# Nanobody substitutions against a Spodoptera RWD domain-containing protein

The target is an RWD domain-containing protein from Spodoptera.

Target sequence: METDNLTKQDEEIEALSAIYGDDWAMESDKTRSYSIKILEKEYEVVLYVTMPEDYPSQSPPSYEFSAPWMDRKDKSELHQALDEIYLENIGECVVFQWVEKIREVLQTIKPKKRREVNERTKSKSPPTVSSDTSLKCSY

Starting nanobody, numbered sequentially along the chain: QVQLVESGGGLVQPGRSLRLSCAASGYDFGSRMVAWYRQAPGKQRELVASILSKSLTYYADSVKGRFTISRDNGKNTVYLQMNSLKPEDTAVYYCNVGSSEYWGQGTQVTVSS

Co-folded model of the target and the binder:
């Protein structure tokens, strides 16, 4: 049967912390809430996630993202893209795939919609997750 | 303030049908995923069905072929058509939107002879 949800969450948290370093932060241990700062080119998105007890077996993480420079249409499309990733991967850990999708979007966004941000390479660590459909909660 | 209201539950005999509704106020479902969950006494909450679009849906194995999820964005409402109901479908049914903390109060479905 399914592996223990808490164990899968802890493994995902460990992997995300190792991959994203200082861009990964614990917001609350009590509520199992975390944030990931994603910077590509001059654009920044902060993804906030909260891991409920039944993640990943029965629910996704709760999430929000902060991108005040992004217009409403682009925000709506990003929400839809993240929701689609979860729907295609029910029962699997999805936070890494969400971060990588946000990174992909930021790399393709047109310059006239950009905001001034620090150009940093802090998040240049190569992703270790495969982009194919066989993704699992193991890192 | 966001409110989700589930309705359409009741007591029915095995083999019958019910249609559940989840209506939102203070929040536009828009293009966000909406899910139906159920919880029977003493059991953990179970994902039943999710919908993002007409062609992008999910069903738990236990309900495939019997339940159909649909949405009407004009009415800001999501439906769960439940056919061929069985006693094991007895539970409180909840809807949830966008992987959020927003839940309704639930609607009781009881399938008993």
């Amino acid at each position: 049967m399914e592996t223990d949800n808490l164990t899968k969450q802890d493994e995902e948290i460990e992997a995300l912390s190792a991959i994203y370093g200082d861009d990964w932060a614990m917001e609350s241990d009590k509520t199992r809430s975390y944030s990931i700062k994603i910077l590509e080119k001059e654009y920044e998105v902060v993804l906030y996630v909260t891991m409920p007890e039944d993640y990943p077996s029965q629910s996704p993480p709760s999430y929000e993202f902060s991108a005040p420079w992004m217009d409403r249409k682009d925000k709506s499309e990003l929400h839809q893209a993240l929701d689609e990733i979860y729907l295609e991967n029910i029962g699997e850990c999805v936070v890494f795939q969400w971060v990588e999708k946000i990174r992909e979007v930021l790399q393709t966004i047109k310059p006239k919609k950009r905001r001034e941000v620090n150009e940093r390479t802090k998040s240049k660590s190569p992703p270790t997750v495969s982009s194919d459909t066989s993704l699992k909660c193991s890192y | 303030q966001v409110q989700l209201v589930e309705s359409g539950g009741g007591l029915v005999q095995p083999g019958r049908s019910l249609r559940l509704s989840c209506a939102a106020s203070g929040y536009d479902f828009g293009s966000r995923m909406v899910a139906w969950y159920r919880q029977a006494p003493g059991k953990q909450r179970e994902l039943v069905a999710s919908i993002l679009s007409k062609s992008l849906t999910y069903y738990a194995d236990s309900v495939k072929g019997r339940f159909t999820i649909s949405r009407d964005n004009g009415k800001n409402t999501v439906y769960l058509q439940m056919n061929s109901l069985k006693p094991e479908d007895t539970a409180v049914y909840y809807c949830n939107v966008g992987s959020s903390e927003y839940w309704g109060q639930g609607t009781q479905v009881t399938v008993s002879s």

All structures and outcomes here are computed predictions, not measurements.

## The CDRs against the target's strand and helical face

Trial 1 makes E101R in the binder's CDR3, where the glutamate only grazes target S62. Per the model, E101R probably does not alter affinity. The arginine is just as peripheral, which may be why reversing the charge matters so little. The parent sequence keeps E101.

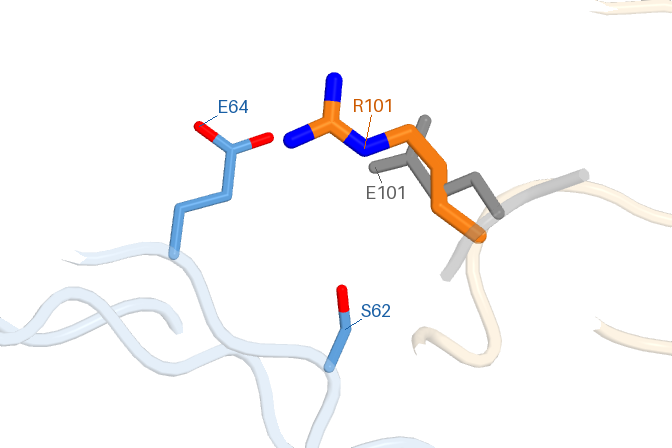
E101R near target S62 and E64, with the old side chain gray, the new one orange and target residues blue. Dashes in these pictures mark polar contacts in a single prediction; some don't hold up in repeat predictions, and the text doesn't count them.

Trial 2 makes L56I in CDR2, where the leucine rests against target E84 and L87. Predicted binding holds steady versus the parent sequence. Isoleucine keeps the E84 contact and loses L87, suggesting that the latter contributes little here. L56 stays.

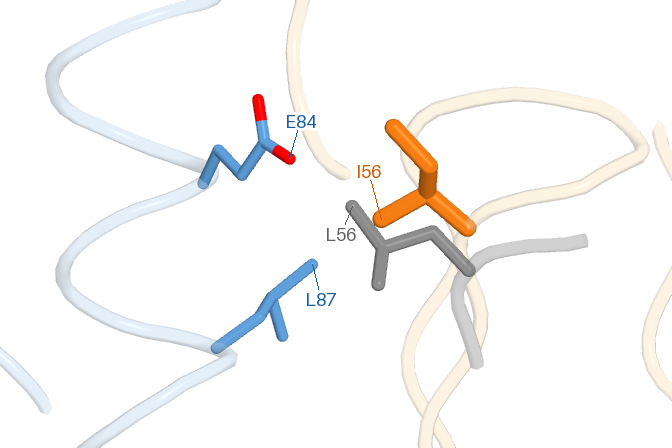
L56I beside target E84 and L87.

Trial 3 makes R32T in CDR1, replacing an arginine that lies against target H79 and forms a salt bridge with target D83. With R32T, modelled binding weakens sharply. The variant cannot be placed reliably on the target, plausibly because threonine has neither the reach nor the charge to pair with D83. R32 stays.

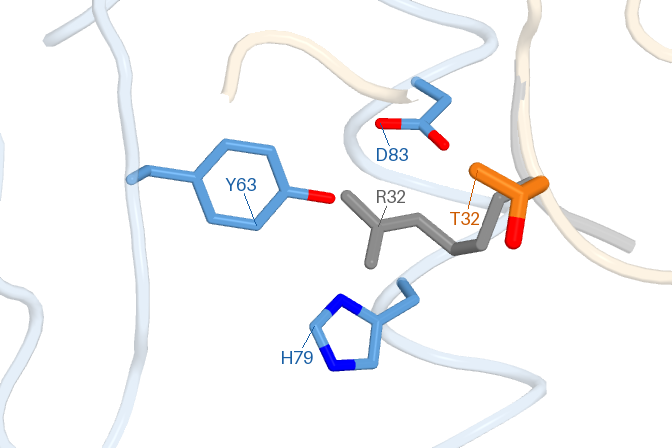
R32T, laid onto the earlier design's pose, with target Y63, H79 and D83.

Trial 4 makes S99N in CDR3, where the serine nestles against target P60 and Y63. Upon this substitution, the complex is predicted to form less readily. No dependable binding geometry emerges, so it is only an inference that the larger, polar amide fits badly between these rings. S99 stays.

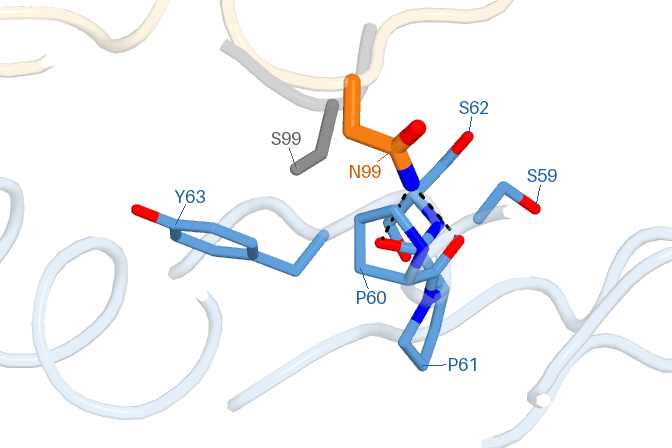
S99N beside target S59 through Y63.

## Target P60, Y63 and the stretch from S76 to E84

Consider trial 5, G98P, at a CDR3 glycine that just brushes target Y63. Relative to the parent sequence, predicted affinity is raised. The new proline sits against target P60. It likely adds nonpolar contact while stiffening a backbone that glycine leaves flexible. G98P is carried forward.

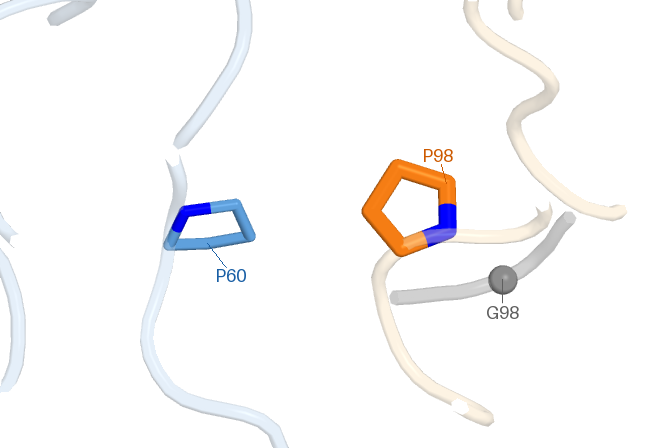
G98P by target P60, with the old binder laid onto the new pose.

Trial 6 makes L56K, at a CDR2 leucine that in the current parent sequence leans on target E84. Per the model, L56K probably boosts affinity. Lysine preserves that contact and adds a salt bridge to E84. Charge pairing seems to suit this acidic spot better than either leucine or isoleucine does. L56K is carried forward.

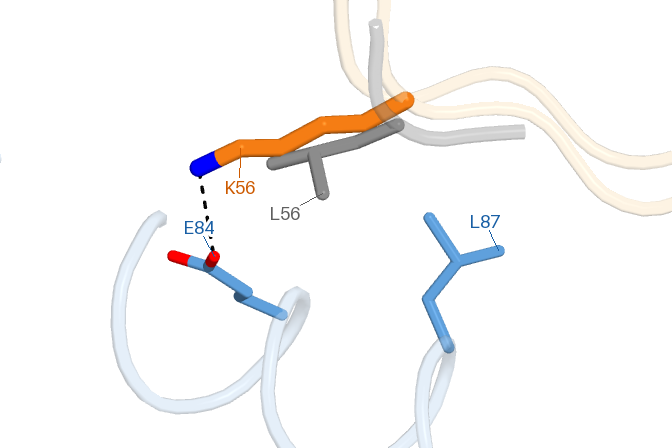
L56K with target E84 and L87.

Trial 7 makes S31D in CDR1, where the serine hydrogen-bonds to target S76 and Q80 and also rests against Q80. Computed binding improves over the parent sequence. Aspartate retains the S76 bond and still touches Q80, but no longer hydrogen-bonds to it, so the contacts do not explain the gain. S31D is carried forward.

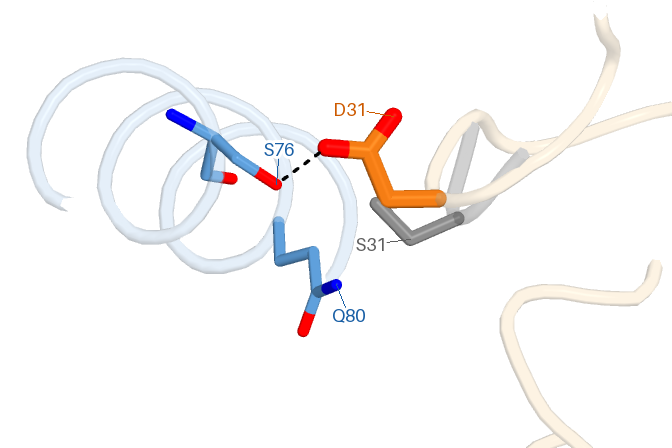
S31D next to target S76 and Q80.

Trial 8 makes S99T, at a serine that now lies against target Y63 and shares a backbone-to-backbone hydrogen bond with it. With S99T, predicted binding holds steady. Threonine keeps both interactions and also reaches target P60 and W98. Elsewhere, binder D31 settles against target S76, and binder K56 trades its packing with target E84 for L87. The extra methyl group appears to fit without a net benefit, and S99 stays.

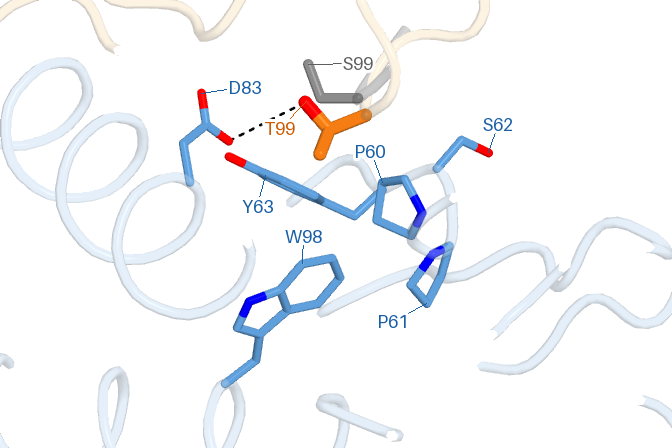
S99T among target P60, Y63, D83 and W98.

## Around target D83, Y86 and L87

Trial 9 combines M33S+S50M+K56N+Y58M. In the binder's CDR1, M33 hydrogen-bonds through its backbone to target D83 and covers D83, Y86 and L87. In CDR2, S50 skims target L87, K56 pairs with target E84, and Y58 rests on target I90. Upon these substitutions, the complex is predicted to form far less readily. The model finds no trustworthy arrangement. Losing both nonpolar cover and a salt bridge could account for this, but no single substitution can be blamed, and none is kept.

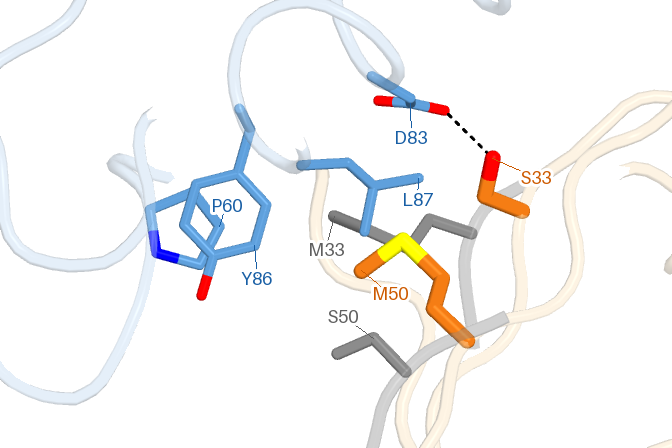
M33S and S50M near target P60, D83, Y86 and L87.

Consider trial 10, M33V alone, at the methionine spanning target D83, Y86 and L87. Relative to the parent sequence, predicted affinity is greatly lowered. Valine retains the backbone bond and contact with D83 but falls short of Y86 and L87. In this background, that nonpolar patch apparently needs the longer side chain. M33 stays.

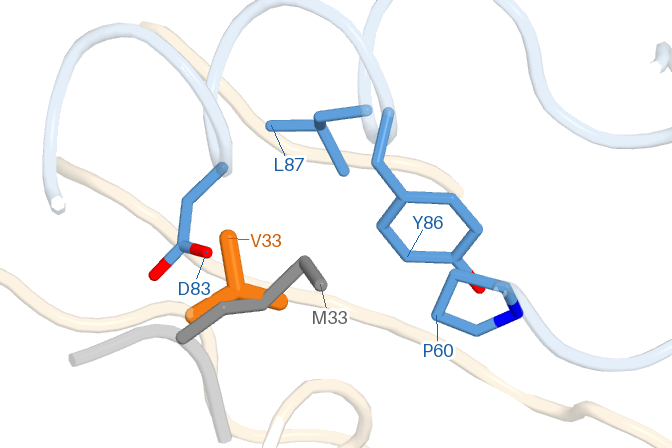
M33V facing target D83, Y86 and L87.

Trial 11 makes S99Y, at the serine that touches target Y63 and bonds to its backbone. Per the model, S99Y probably lowers affinity, and by a large margin. Tyrosine contacts target P60, Y63, D83 and W98 and hydrogen-bonds to D83, but the backbone bond to Y63 disappears. So do binder M33's backbone bond to D83 and the packing of binder Y37 and E101 against target Q58 and S62, respectively. The ring seems too bulky, gaining its contacts by prying others apart. S99 stays.

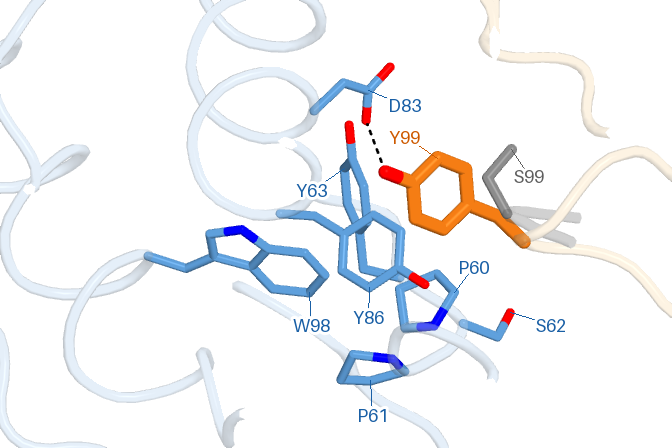
S99Y among target P60, Y63, D83, Y86 and W98.

Trial 12 combines L52W+K56R+Y58R+S99T. In the parent sequence, L52 lies against target D83 and E84, K56 forms its salt bridge with E84, Y58 covers target I90, and S99 bonds to target Y63. Modelled binding deteriorates severely, and the variant has no reliable placement. Since S99T alone is neutral, suspicion falls on the CDR2 substitutions, perhaps the bulk of tryptophan or a charge beside nonpolar I90. Their effects cannot be separated, and none is kept.

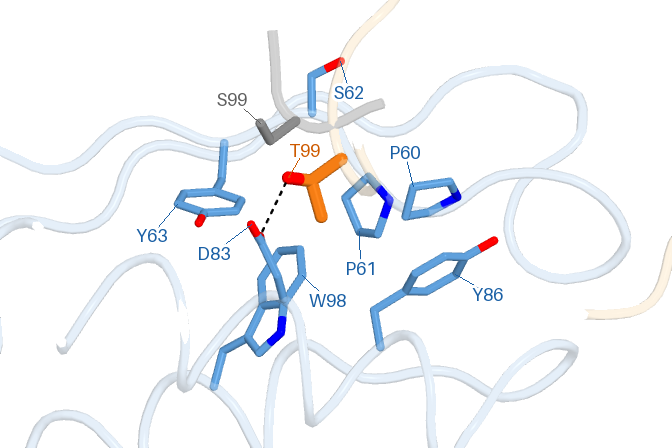
S99T, one of this trial's substitutions, with target P60, Y63, D83 and W98.

## CDR3 and its surroundings at target P60 to Y63

Trial 13 makes E101N, at a glutamate that now rests against target S62. With E101N, predicted binding improves. Asparagine only grazes S62, while binder D31 gains packing with target S76 and binder K56 shifts its packing from target E84 to L87. The same shifts accompany the neutral S99T, so they do not explain the gain. Nor does removing the negative charge, which E101R also does. A shorter, uncharged residue may simply suit this edge. E101N is carried forward.

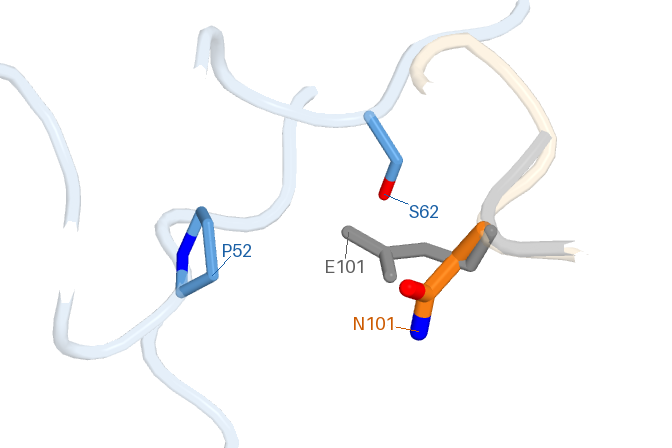
E101N near target P52 and S62.

Trial 14 combines K54E+T57I+P98M+S99T. In CDR2, K54 and T57 lightly touch target Q80 and L87, respectively. In CDR3, P98 sits against target P60 and S99 bonds to target Y63. Upon these substitutions, the complex is predicted to form less readily.

Binder E54 makes no lasting contact, I57 remains marginal, and M98 reaches target P60 and Y86. Binder T99 adds target P60, W98 and a hydrogen bond to D83. Binder R32's salt bridge and K56's packing with E84 return, but binder D31, Y37 and L52 lose packing with target S76, Q58 and L87, respectively. Giving up proline's rigidity or adding an acid near an acidic surface might outweigh the gains, though neither is tested separately. The parent sequence is unchanged.

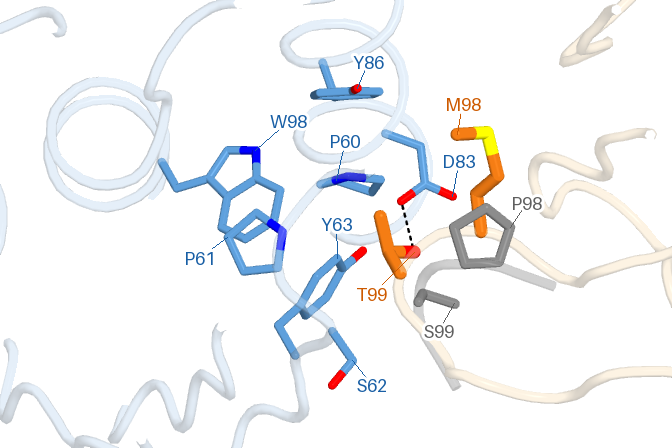
S99T and P98M with target P60, Y63, D83, Y86 and W98.

Consider trial 15, D31V+M33V+S99T+S100A. Beforehand, binder D31 hydrogen-bonds to target S76 and touches Q80, M33 spans target D83, Y86 and L87, S99 bonds to target Y63, and S100 has no consistent partner. Relative to the parent sequence, predicted affinity is raised.

Binder V31 lies against target H79 and Q80, V33 keeps only its D83 interactions, and A100 brushes target S62. Binder T99 retains the Y63 backbone bond, fits among target P60, Y63, D83 and W98, and hydrogen-bonds to D83. Binder R32 regains its salt bridge, Y37 gains a hydrogen bond to target S59, and K56 again rests against target E84. Meanwhile, binder L52 loses target D83 and L87, and binder S53 loses a hydrogen bond to target Q80.

Individually, M33V is strongly unfavorable and S99T neutral in an earlier parent sequence, so context evidently matters. The binder may be seated slightly differently, but no one substitution earns the credit. All four are carried forward.

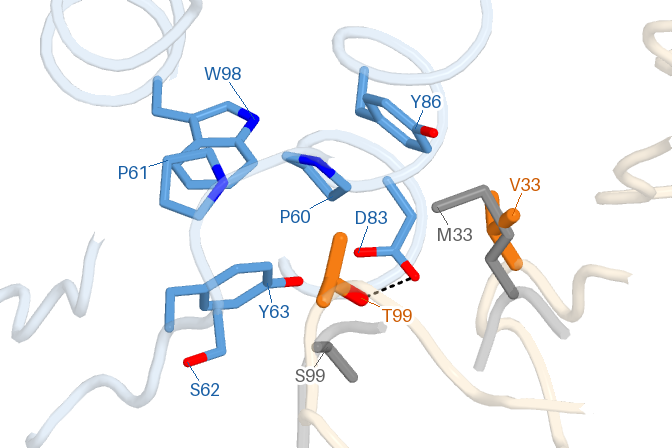
S99T and M33V with target P60, Y63, D83, Y86 and W98.

Trial 16 makes T99G, removing the side chain that contacts target P60, Y63, D83 and W98 and hydrogen-bonds to D83. Per the model, T99G probably lowers affinity. Glycine keeps only the backbone bond to Y63, and binder V31 loses contact with target H79. The backbone bond apparently cannot make up for an emptied pocket. T99 stays.

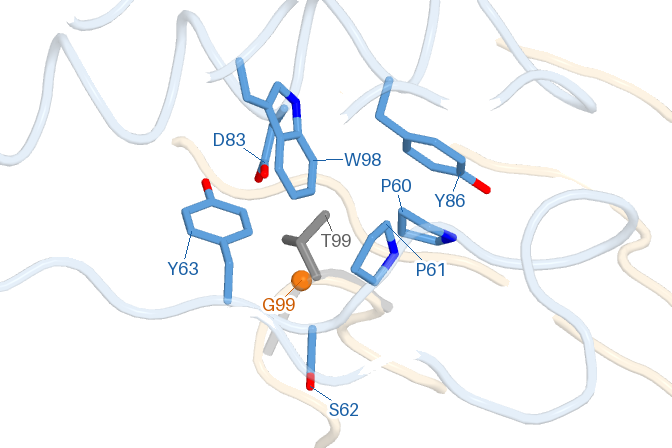
T99G among target P60, Y63, D83 and W98.

## The whole interface

The best design comes from trial 15 and differs from the start by S31V+M33V+L56K+G98P+S99T+S100A+E101N. It is predicted to bind far better than the starting nanobody, with a confidently modelled interface.

Final sequence: QVQLVESGGGLVQPGRSLRLSCAASGYDFGVRVVAWYRQAPGKQRELVASILSKSKTYYADSVKGRFTISRDNGKNTVYLQMNSLKPEDTAVYYCNVPTANYWGQGTQVTVSS

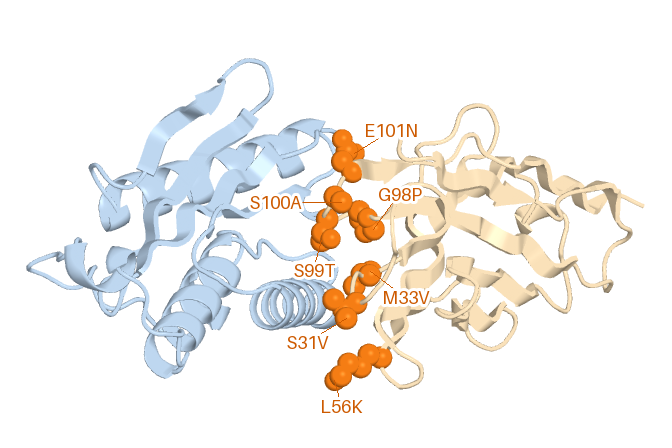
The final complex, with the target pale blue, the binder pale orange and side chains that differ from the start as orange spheres.

The predictions favor positive charges opposite the target's acidic helical face, with binder R32 at D83 and binder K56 at E84. In CDR3, they favor proline at 98 against target P60, a small hydroxyl-bearing residue at 99 that preserves the backbone bond to target Y63, and asparagine over glutamate or arginine at 101.

The rest of the modelled interface relies on binder V31 against target H79 and Q80, the backbone of binder 33 at target D83, and binder L52 against target E84. Binder Y37 hydrogen-bonds to target Q58 and S59, while binder L47 bonds to Q58 through its backbone and joins binder Y58 over target I90. None of Y37, L47, L52 or Y58 is tested alone.

The predictions argue against threonine at 32, against asparagine, tyrosine or glycine at 99, and against the sweeping CDR2 replacements tried here. They also disfavor shortening M33 on its own: valine fares well there only in the design that also carries V31, T99, A100 and N101.